A phenylalanine set in a loop, just after a lysine and a glycine, is the landmark of this site on CaiE, a carnitine operon protein from Alphaproteobacteria. The binder is a 68-residue miniprotein. Every structure and binding effect described here is computed, and none is measured.

Target sequence: MTSNIFQYKNIKPKIDKNVLIAPGAFVVGDVIIDTKTSIWFNVVIRGDVEKIRIGKNTNIQDLTMVHCTTKGFGTYIGSNVTIGHNCVIHDCNIEDSSLIGMSSTILDGAVVKKNAMLAAGSLLTQGKIVKSGEIWSGNPAKSMRKLSIKEIEFFKISADRYFKMSQEYLANFNCNN

Starting binder: QEPIDLAALPDDTPPEEAAAFARRWIRQMAREQEGGADEEDLETKRQLLRRKLRGYTPAPEEIDLNVN

Modelled complex:
């Protein structure tokens, strides 16, 4: 089983112990990934033009790409974040305990605040800010409503579930070798 | 809130590329403020700019992006 982790211009990704890097995932260059985070199948994280920083206990699901604009902000993803399948995460800031619905695109300078959500299939355009406790939806994304307390509490539950599943995958891969 | 004049900064001013980025972003924030943007949102953007400039500039206390 081979993960594709590459240096670029003598900068190697720094990935904490017990982080799942699933088969088909690529991690390149100036990337730091903190503990308990999981990078799922065919994810591309390419830190070749700016910094990419990913916090603890975060999951980046299948087919998502993470990149930056040259001379841009870089991409910062916090802790306890769930990023759904097939997203484009580009030169943006996603704060702790937020949730990005599958097939969403987040563009340069946009911010998803702590305890906020972007609904599936949404386009969060440049410089837009999803405030704490809000869910935004659409193309272009606009504020849809406030999140309930139970919805916000689910963000941590989602992150913890993905951590547990990632450890099962790591154990399974080790047993099959 | 007054625009930040990067040309008046100390000798260890951010590289030309970082200064150009900062000027462009500051102009955008000023336009958004005139257009009625929420102060909380503007502060979020200031914090992003501070983080960007920290990698190119002297100690953070020497660059005041927020003059309250």
């Amino acid at each position: 089983m081979t993960s594709n982790i590459f240096q670029y211009k003598n900068i190697k990704p720094k990935i904490d112990k017990n982080v799942l890097i699933a088969p088909g995932a690529f991690v390149v260059g100036d990337v730091i990934i903190d503990t308990k985070t999981s990078i799922w199948f065919n994810v591309v994280i390419r830190g070749d033009v700016e910094k990419i920083r990913i916090g603890k206990n975060t999951n980046i699901q299948d087919l998502t790409m993470v990149h930056c604009t040259t001379k841009g902000f870089g991409t910062y993803i916090g802790s306890n974040v769930t990023i759904g399948h097939n997203c484009v995460i580009h030169d943006c800031n996603i704060e702790d305990s937020s949730l990005i619905g599958m097939s969403s695109t987040i563009l340069d300078g946009a911010v998803v605040k702590k305890n906020a959500m972007l609904a599936a299939g949404s386009l969060l355009t440049q410089g837009k800010i999803v405030k704490s406790g809000e869910i935004w939806s659409g193309n272009p994304a606009k504020s849809m409503r406030k999140l309930s307390i139970k919805e916000i509490e689910f963000f941590k539950i989602s992150a913890d579930r993905y951590f547990k599943m990632s450890q099962e995958y790591l154990a399974n891969f080790n047993c099959n070798n | 809130q007054e625009p930040i004049d990067l040309a008046a900064l100390p000798d260890d001013t951010p590289p030309e590329e970082a200064a150009a980025f900062a000027r462009r972003w500051i102009r955008q924030m000023a336009r958004e403020q005139e257009g009625g943007a929420d102060e909380e949102d503007l502060e979020t953007k200031r914090q992003l700019l501070r983080r960007k400039l920290r990698g190119y500039t002297p100690a953070p206390e020497e660059i005041d992006l927020n003059v309250n």

That landmark is the target's Phe73, which initially meets the binder's Phe21 and Trp25, from helix 1, and Leu48, from helix 2. Nearby, the target offers the hydrophobic Val111 and Ile129, the basic Lys71, Lys113 and Lys131, and the acidic Glu50. All mutations are in the binder, and each candidate is built on, and compared with, the best design so far.

## Candidate 1: E17Y

In our computational screen, E17Y is predicted to weaken binding. The binder's Glu17, in helix 1, lies against the target's Lys71 and forms a salt bridge with it. Tyrosine has no charge to offer, which may be why no reliable complex emerges.

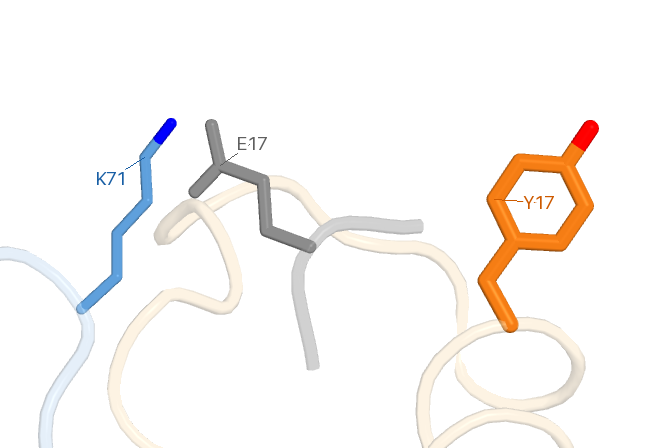
E17Y overlaid on the earlier pose near the target's Lys71, with the old side chain gray, the new one orange and target residues blue. In every panel, a dashed line is a polar contact in that particular model; the text counts only contacts that most of the models share.

## Candidate 2: Q47R

Q47R leaves predicted binding about unchanged. Gln47, in helix 2, has no consistent contact with the target. Arginine brings a positive charge close to the target's Lys113, and the binder shifts. Like charges repel, but here at no evident net cost. The starting design stays.

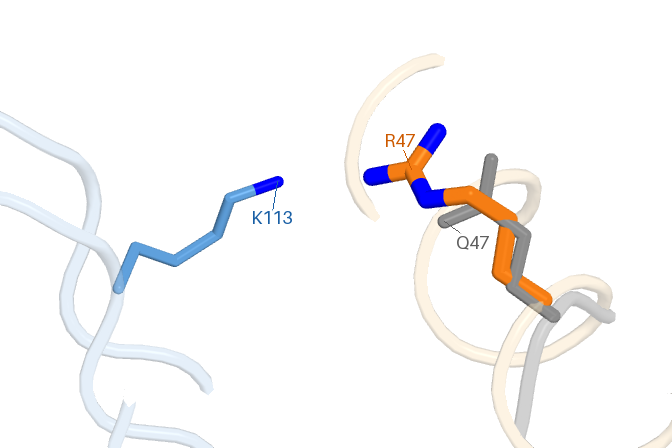
Q47R beside the target's Lys113.

## Candidate 3: D38N+T44D+L48I+R51Q

What is modeled here is D38N+T44D+L48I+R51Q, and it appears to impair binding. Originally, the binder's loop residue Asp38 pairs with the target's Lys131. Along helix 2, Thr44 touches Val111 and Ile129 and hydrogen-bonds to Lys113; Leu48 nestles among Phe73, Asn93 and Val111; and Arg51 rests on Tyr76 and hydrogen-bonds to Asn93. The variant's placement is uncertain, and no single mutation can be blamed.

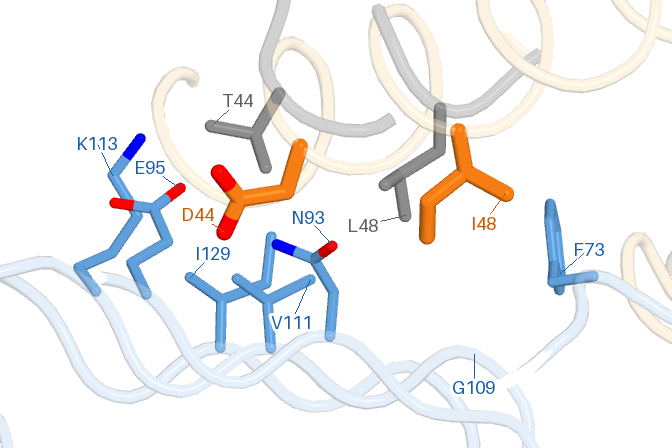
L48I and T44D on the earlier pose, near the target's Phe73, Val111 and Lys113.

## Candidate 4: E17W+K45I+R51A+K52E

Our screen predicts weaker binding for E17W+K45I+R51A+K52E. Besides altering positions 17 and 51, it removes two helix 2 lysines. Lys45 touches the target's Ile129 and hydrogen-bonds to the Gly127 backbone, while Lys52 pairs with Glu50 and hydrogen-bonds to the Gly72 backbone. Glutamate at 52 could repel Glu50, but that is only one possible reason the variant finds no dependable pose.

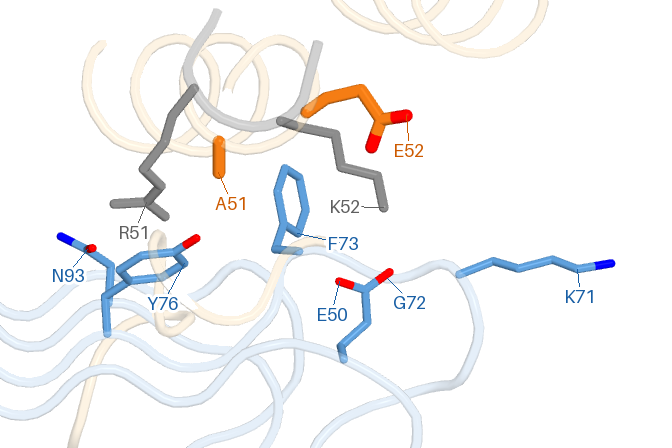
K52E and R51A on the earlier pose, near the target's Glu50, Tyr76 and Asn93.

## Candidate 5: E17I

E17I weakens modeled binding to the target. Isoleucine could in principle lean on the carbon chain of the target's Lys71, but cannot pair with its charged tip as Glu17 does. The binder's position becomes unclear.

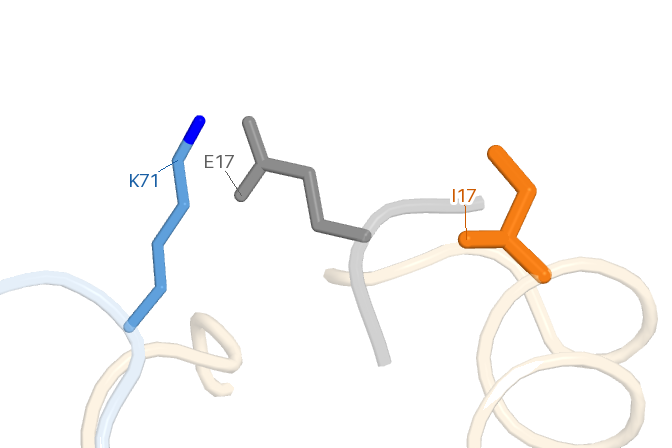
E17I on the earlier pose, beside the target's Lys71.

## Candidate 6: E17K

With E17K in the model, binding appears impaired. A positive charge replaces the salt-bridge partner of the target's Lys71, and no trustworthy complex results. Aromatic, aliphatic and basic replacements all fare worse, suggesting that this pose relies on the negative charge.

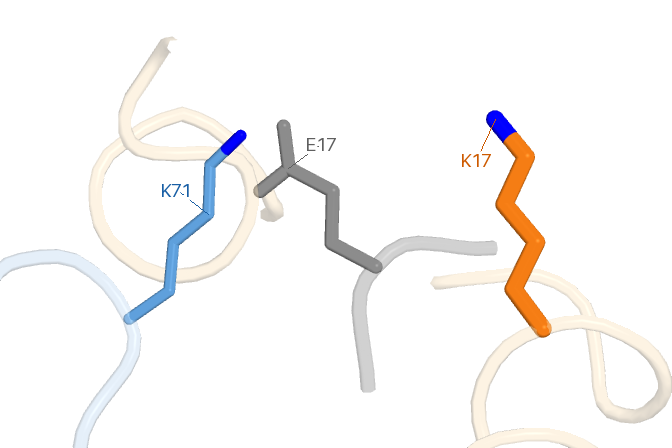
E17K on the earlier pose, beside the target's Lys71.

## Candidate 7: D41R

In the screen, D41R is predicted to weaken binding. The binder's Asp41, in helix 2, touches the target's Ile129 and forms a salt bridge with Lys131. Arginine probably turns that attraction into repulsion, and the docking becomes doubtful.

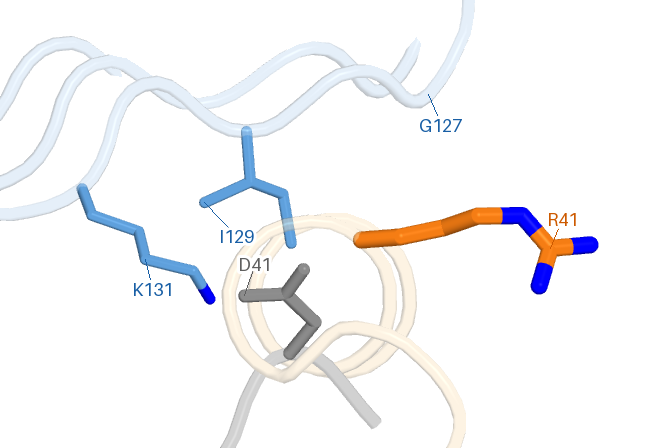
D41R on the earlier pose, near the target's Ile129 and Lys131.

## Candidate 8: F21Y+E40D+L48N+R51I

F21Y+E40D+L48N+R51I lowers predicted affinity. The binder's Phe21 lies against the target's Gly72 and Phe73, whereas Glu40, in helix 2, only grazes Lys131. The mutations add polarity at 21 and 48, both beside Phe73, and remove Arg51's hydrogen bond. Any of these might account for the unresolved pose.

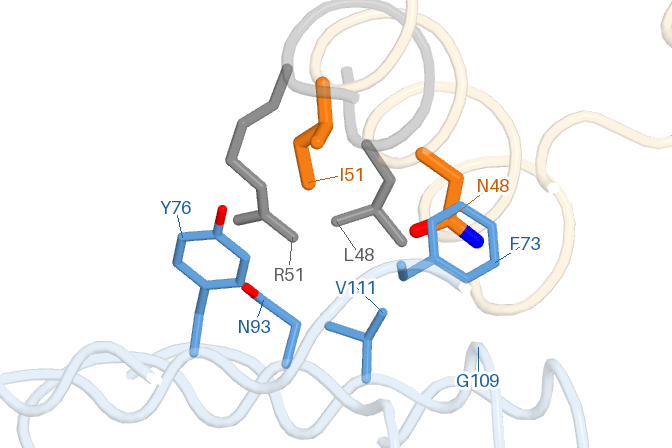
L48N and R51I on the earlier pose, near the target's Phe73, Tyr76 and Asn93.

## Candidate 9: F21H

Modeling F21H, we see apparently poorer binding, with no well-defined complex. Histidine is smaller and more polar than phenylalanine. Like the tyrosine tried before, it may be less suited to the nonpolar contact with the target's Gly72 and Phe73.

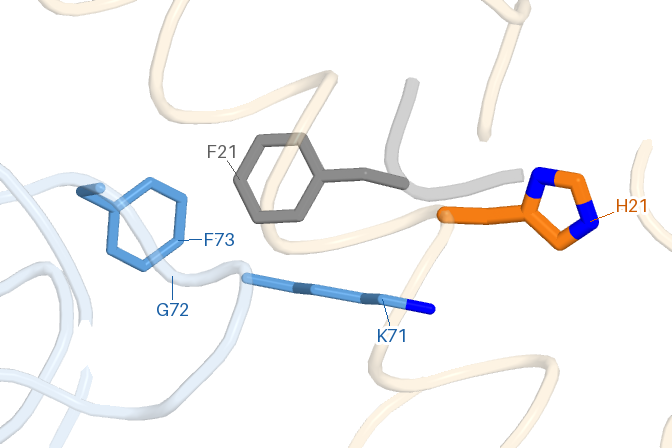
F21H near the target's Lys71, Gly72 and Phe73.

## Candidate 10: T44R

Our computations predict that T44R weakens binding. Threonine is compact and offers both a methyl group and a hydroxyl, fitting its contacts with the target's Val111, Ile129 and Lys113. Long, positive arginine plausibly suits neither the space nor the neighboring lysine, and the binder cannot be placed with assurance.

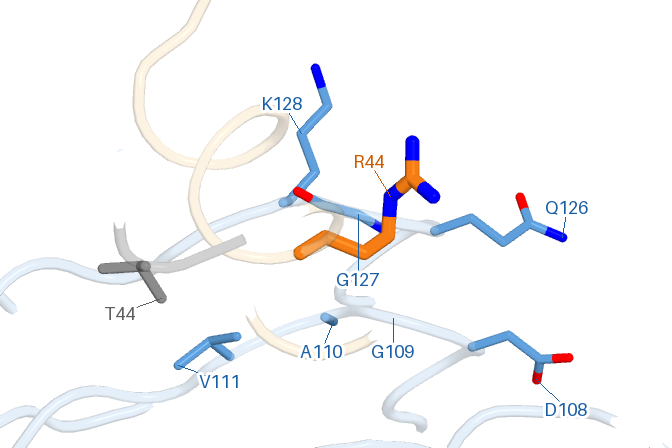
T44R on the earlier pose, near the target's Gly109, Val111 and Gly127.

## Candidate 11: R51M

R51M weakens computed binding and leaves the pose in doubt. Methionine is long enough that it might still cover the target's Tyr76, but it cannot donate a hydrogen bond to Asn93. Since glutamine, alanine and isoleucine also appear only in poorer candidates, arginine's combination of reach and a charged, hydrogen-bonding tip may matter.

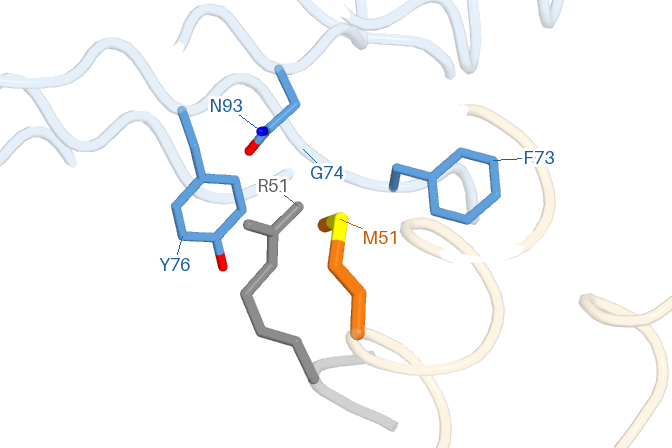
R51M on the earlier pose, near the target's Tyr76 and Asn93.

## Candidate 12: D41E+T44V+L48Y+R51N

The model in this case carries D41E+T44V+L48Y+R51N, which appears to impair binding. Glutamate lengthens the acid facing the target's Lys131, valine lacks the hydroxyl for Lys113, tyrosine adds bulk beside Phe73, and asparagine shortens the reach toward Tyr76. No convincing complex forms, and the effects cannot be separated. The starting design remains the best design so far.

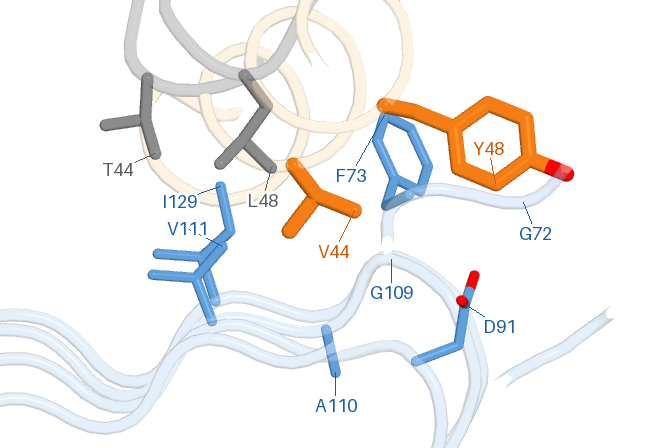
L48Y and T44V on the earlier pose, near the target's Phe73, Val111 and Ile129.

## Candidate 13: M29Y

In our screen, M29Y is predicted to strengthen binding greatly. Met29, in helix 1, makes no lasting target contact, and tyrosine only brushes the target's Gly127 and Ile129, too little to explain the gain.

The binder also shifts. Its Phe21 leaves the target's Gly72 and Phe73, while its Leu6 arrives against Phe73. Its Lys45 and Lys52 gain hydrogen bonds to the backbones of Gly109 and Lys71, respectively. The benefit may therefore come from reseating the whole interface. M29Y is carried forward.

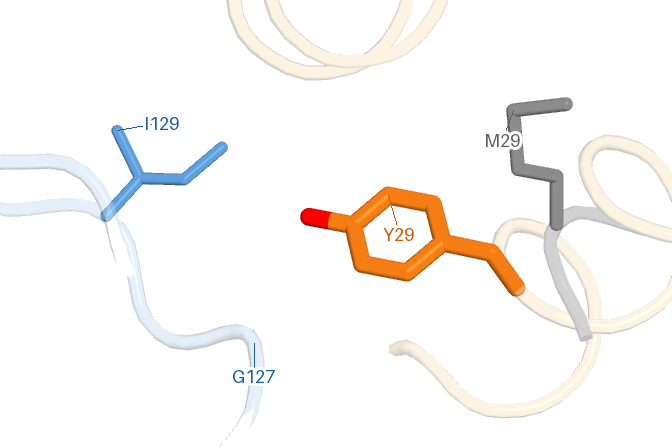
M29Y beside the target's Gly127 and Ile129.

## Candidate 14: A7G+K45Y+K52F+G55K

A7G+K45Y+K52F+G55K strengthens predicted binding by a wide margin over the M29Y design. In the binder's opening loop, Gly7 keeps Ala7's backbone hydrogen bond to the target's Lys71 but loses its packing contact. Tyr45 keeps the Gly127 backbone bond and the Ile129 contact, giving up the bond to Gly109.

Phe52 abandons Lys52's salt bridge to Glu50 and its bonds to the Lys71 and Gly72 backbones, and settles against Phe73. Lys55, about a helical turn along where glycine made no regular contact, takes over the salt bridge and the Gly72 bond and touches Lys71. The binder thus gains an aromatic contact while keeping a charge pair. Elsewhere, its Trp25 now reaches Gly109 and Gly127, and its Tyr29 reaches Gln126. No mutation can be credited alone, and all four are carried forward.

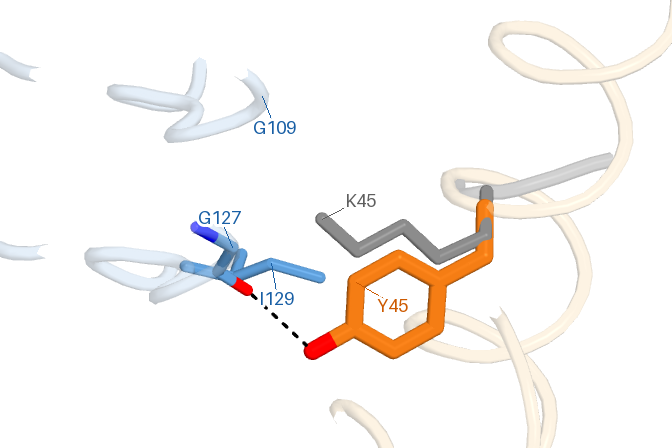
K45Y near the target's Gly109, Gly127 and Ile129.

## Candidate 15: E32L

What is modeled next is E32L, and it appears to impair binding severely, leaving no credible pose. The binder's Glu32, in helix 1, only just reaches the target's Lys128. Losing a charge attraction could contribute, but so slight a contact does not explain the size of the drop.

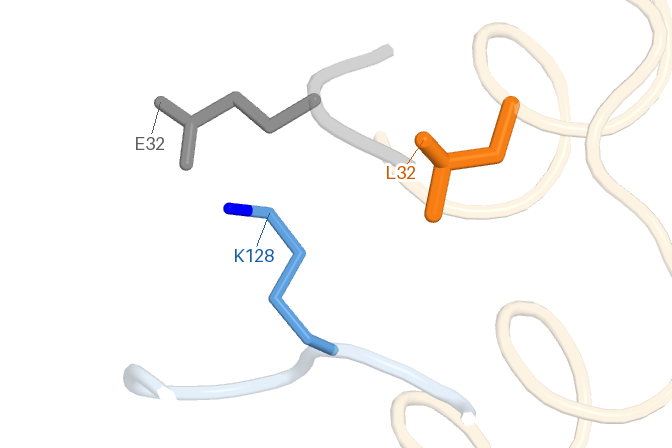
E32L on the earlier pose, beside the target's Lys128.

## Candidate 16: W25I

Our screen predicts much weaker binding for W25I. The binder's Trp25 spans the target's Phe73, Gly109 and Gly127, and glycines let a flat ring approach the backbone closely. Smaller, branched isoleucine probably cannot bridge these loops, and the complex is no longer reliably placed.

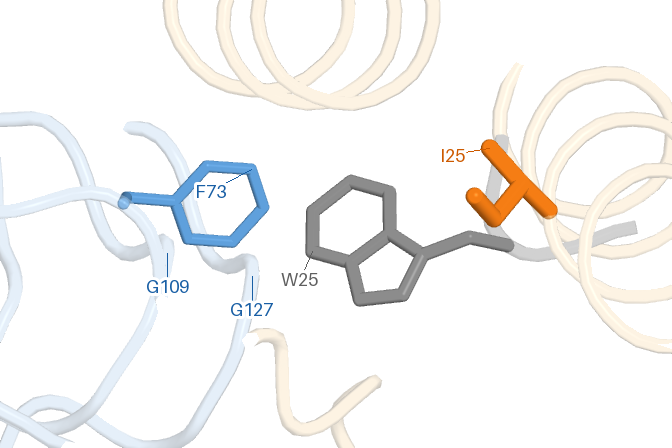
W25I on the earlier pose, near the target's Phe73, Gly109 and Gly127.

## What this target wants

The best design overall is candidate 14, carrying A7G+M29Y+K45Y+K52F+G55K. It is predicted to bind far better than the start, with a confidently modeled interface.

Final binder: QEPIDLGALPDDTPPEEAAAFARRWIRQYAREQEGGADEEDLETYRQLLRRFLRKYTPAPEEIDLNVN

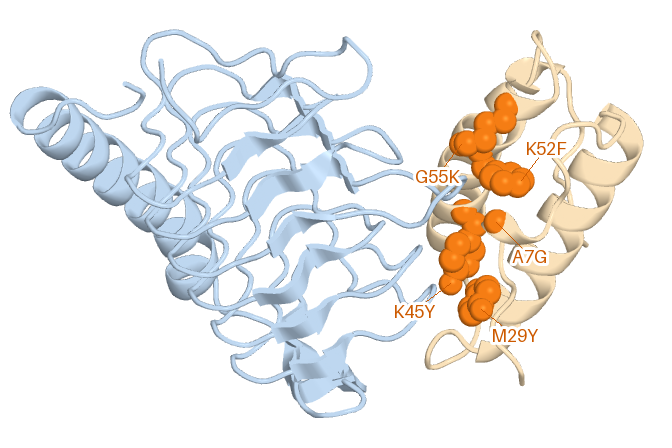
The final complex, with the target pale blue, the binder pale orange and side chains that differ from the start as orange spheres.

The predictions favor surrounding the target's Phe73 with nonpolar side chains: the binder's Leu6, Trp25, Leu48, Leu49 and Phe52. Along the target loop from Gln126 to Ile129, they favor broad rings, supplied by Trp25, Tyr29 and Tyr45. Compact Thr44 suits Val111 and Lys113, and Arg51 suits Tyr76 and Asn93. At the edge, the binder's Gln33 and Glu34 hydrogen-bond to the backbones of Ile129 and Ser143.

They also favor matched charges: the binder's Asp38 and Asp41 for Lys131, Lys55 for Glu50, and an acid for Lys71. That acid is Glu17 at the start and Asp11 at the end, so the pairing seems to matter more than the position supplying it.

The modeled results argue against shrinking Trp25, putting arginine at 41 or 44, removing Arg51's charged tip, or making Glu32 hydrophobic. They also caution against judging a position by its direct contacts, since 29 and 32 scarcely reach the target when tested, yet both change predicted binding greatly.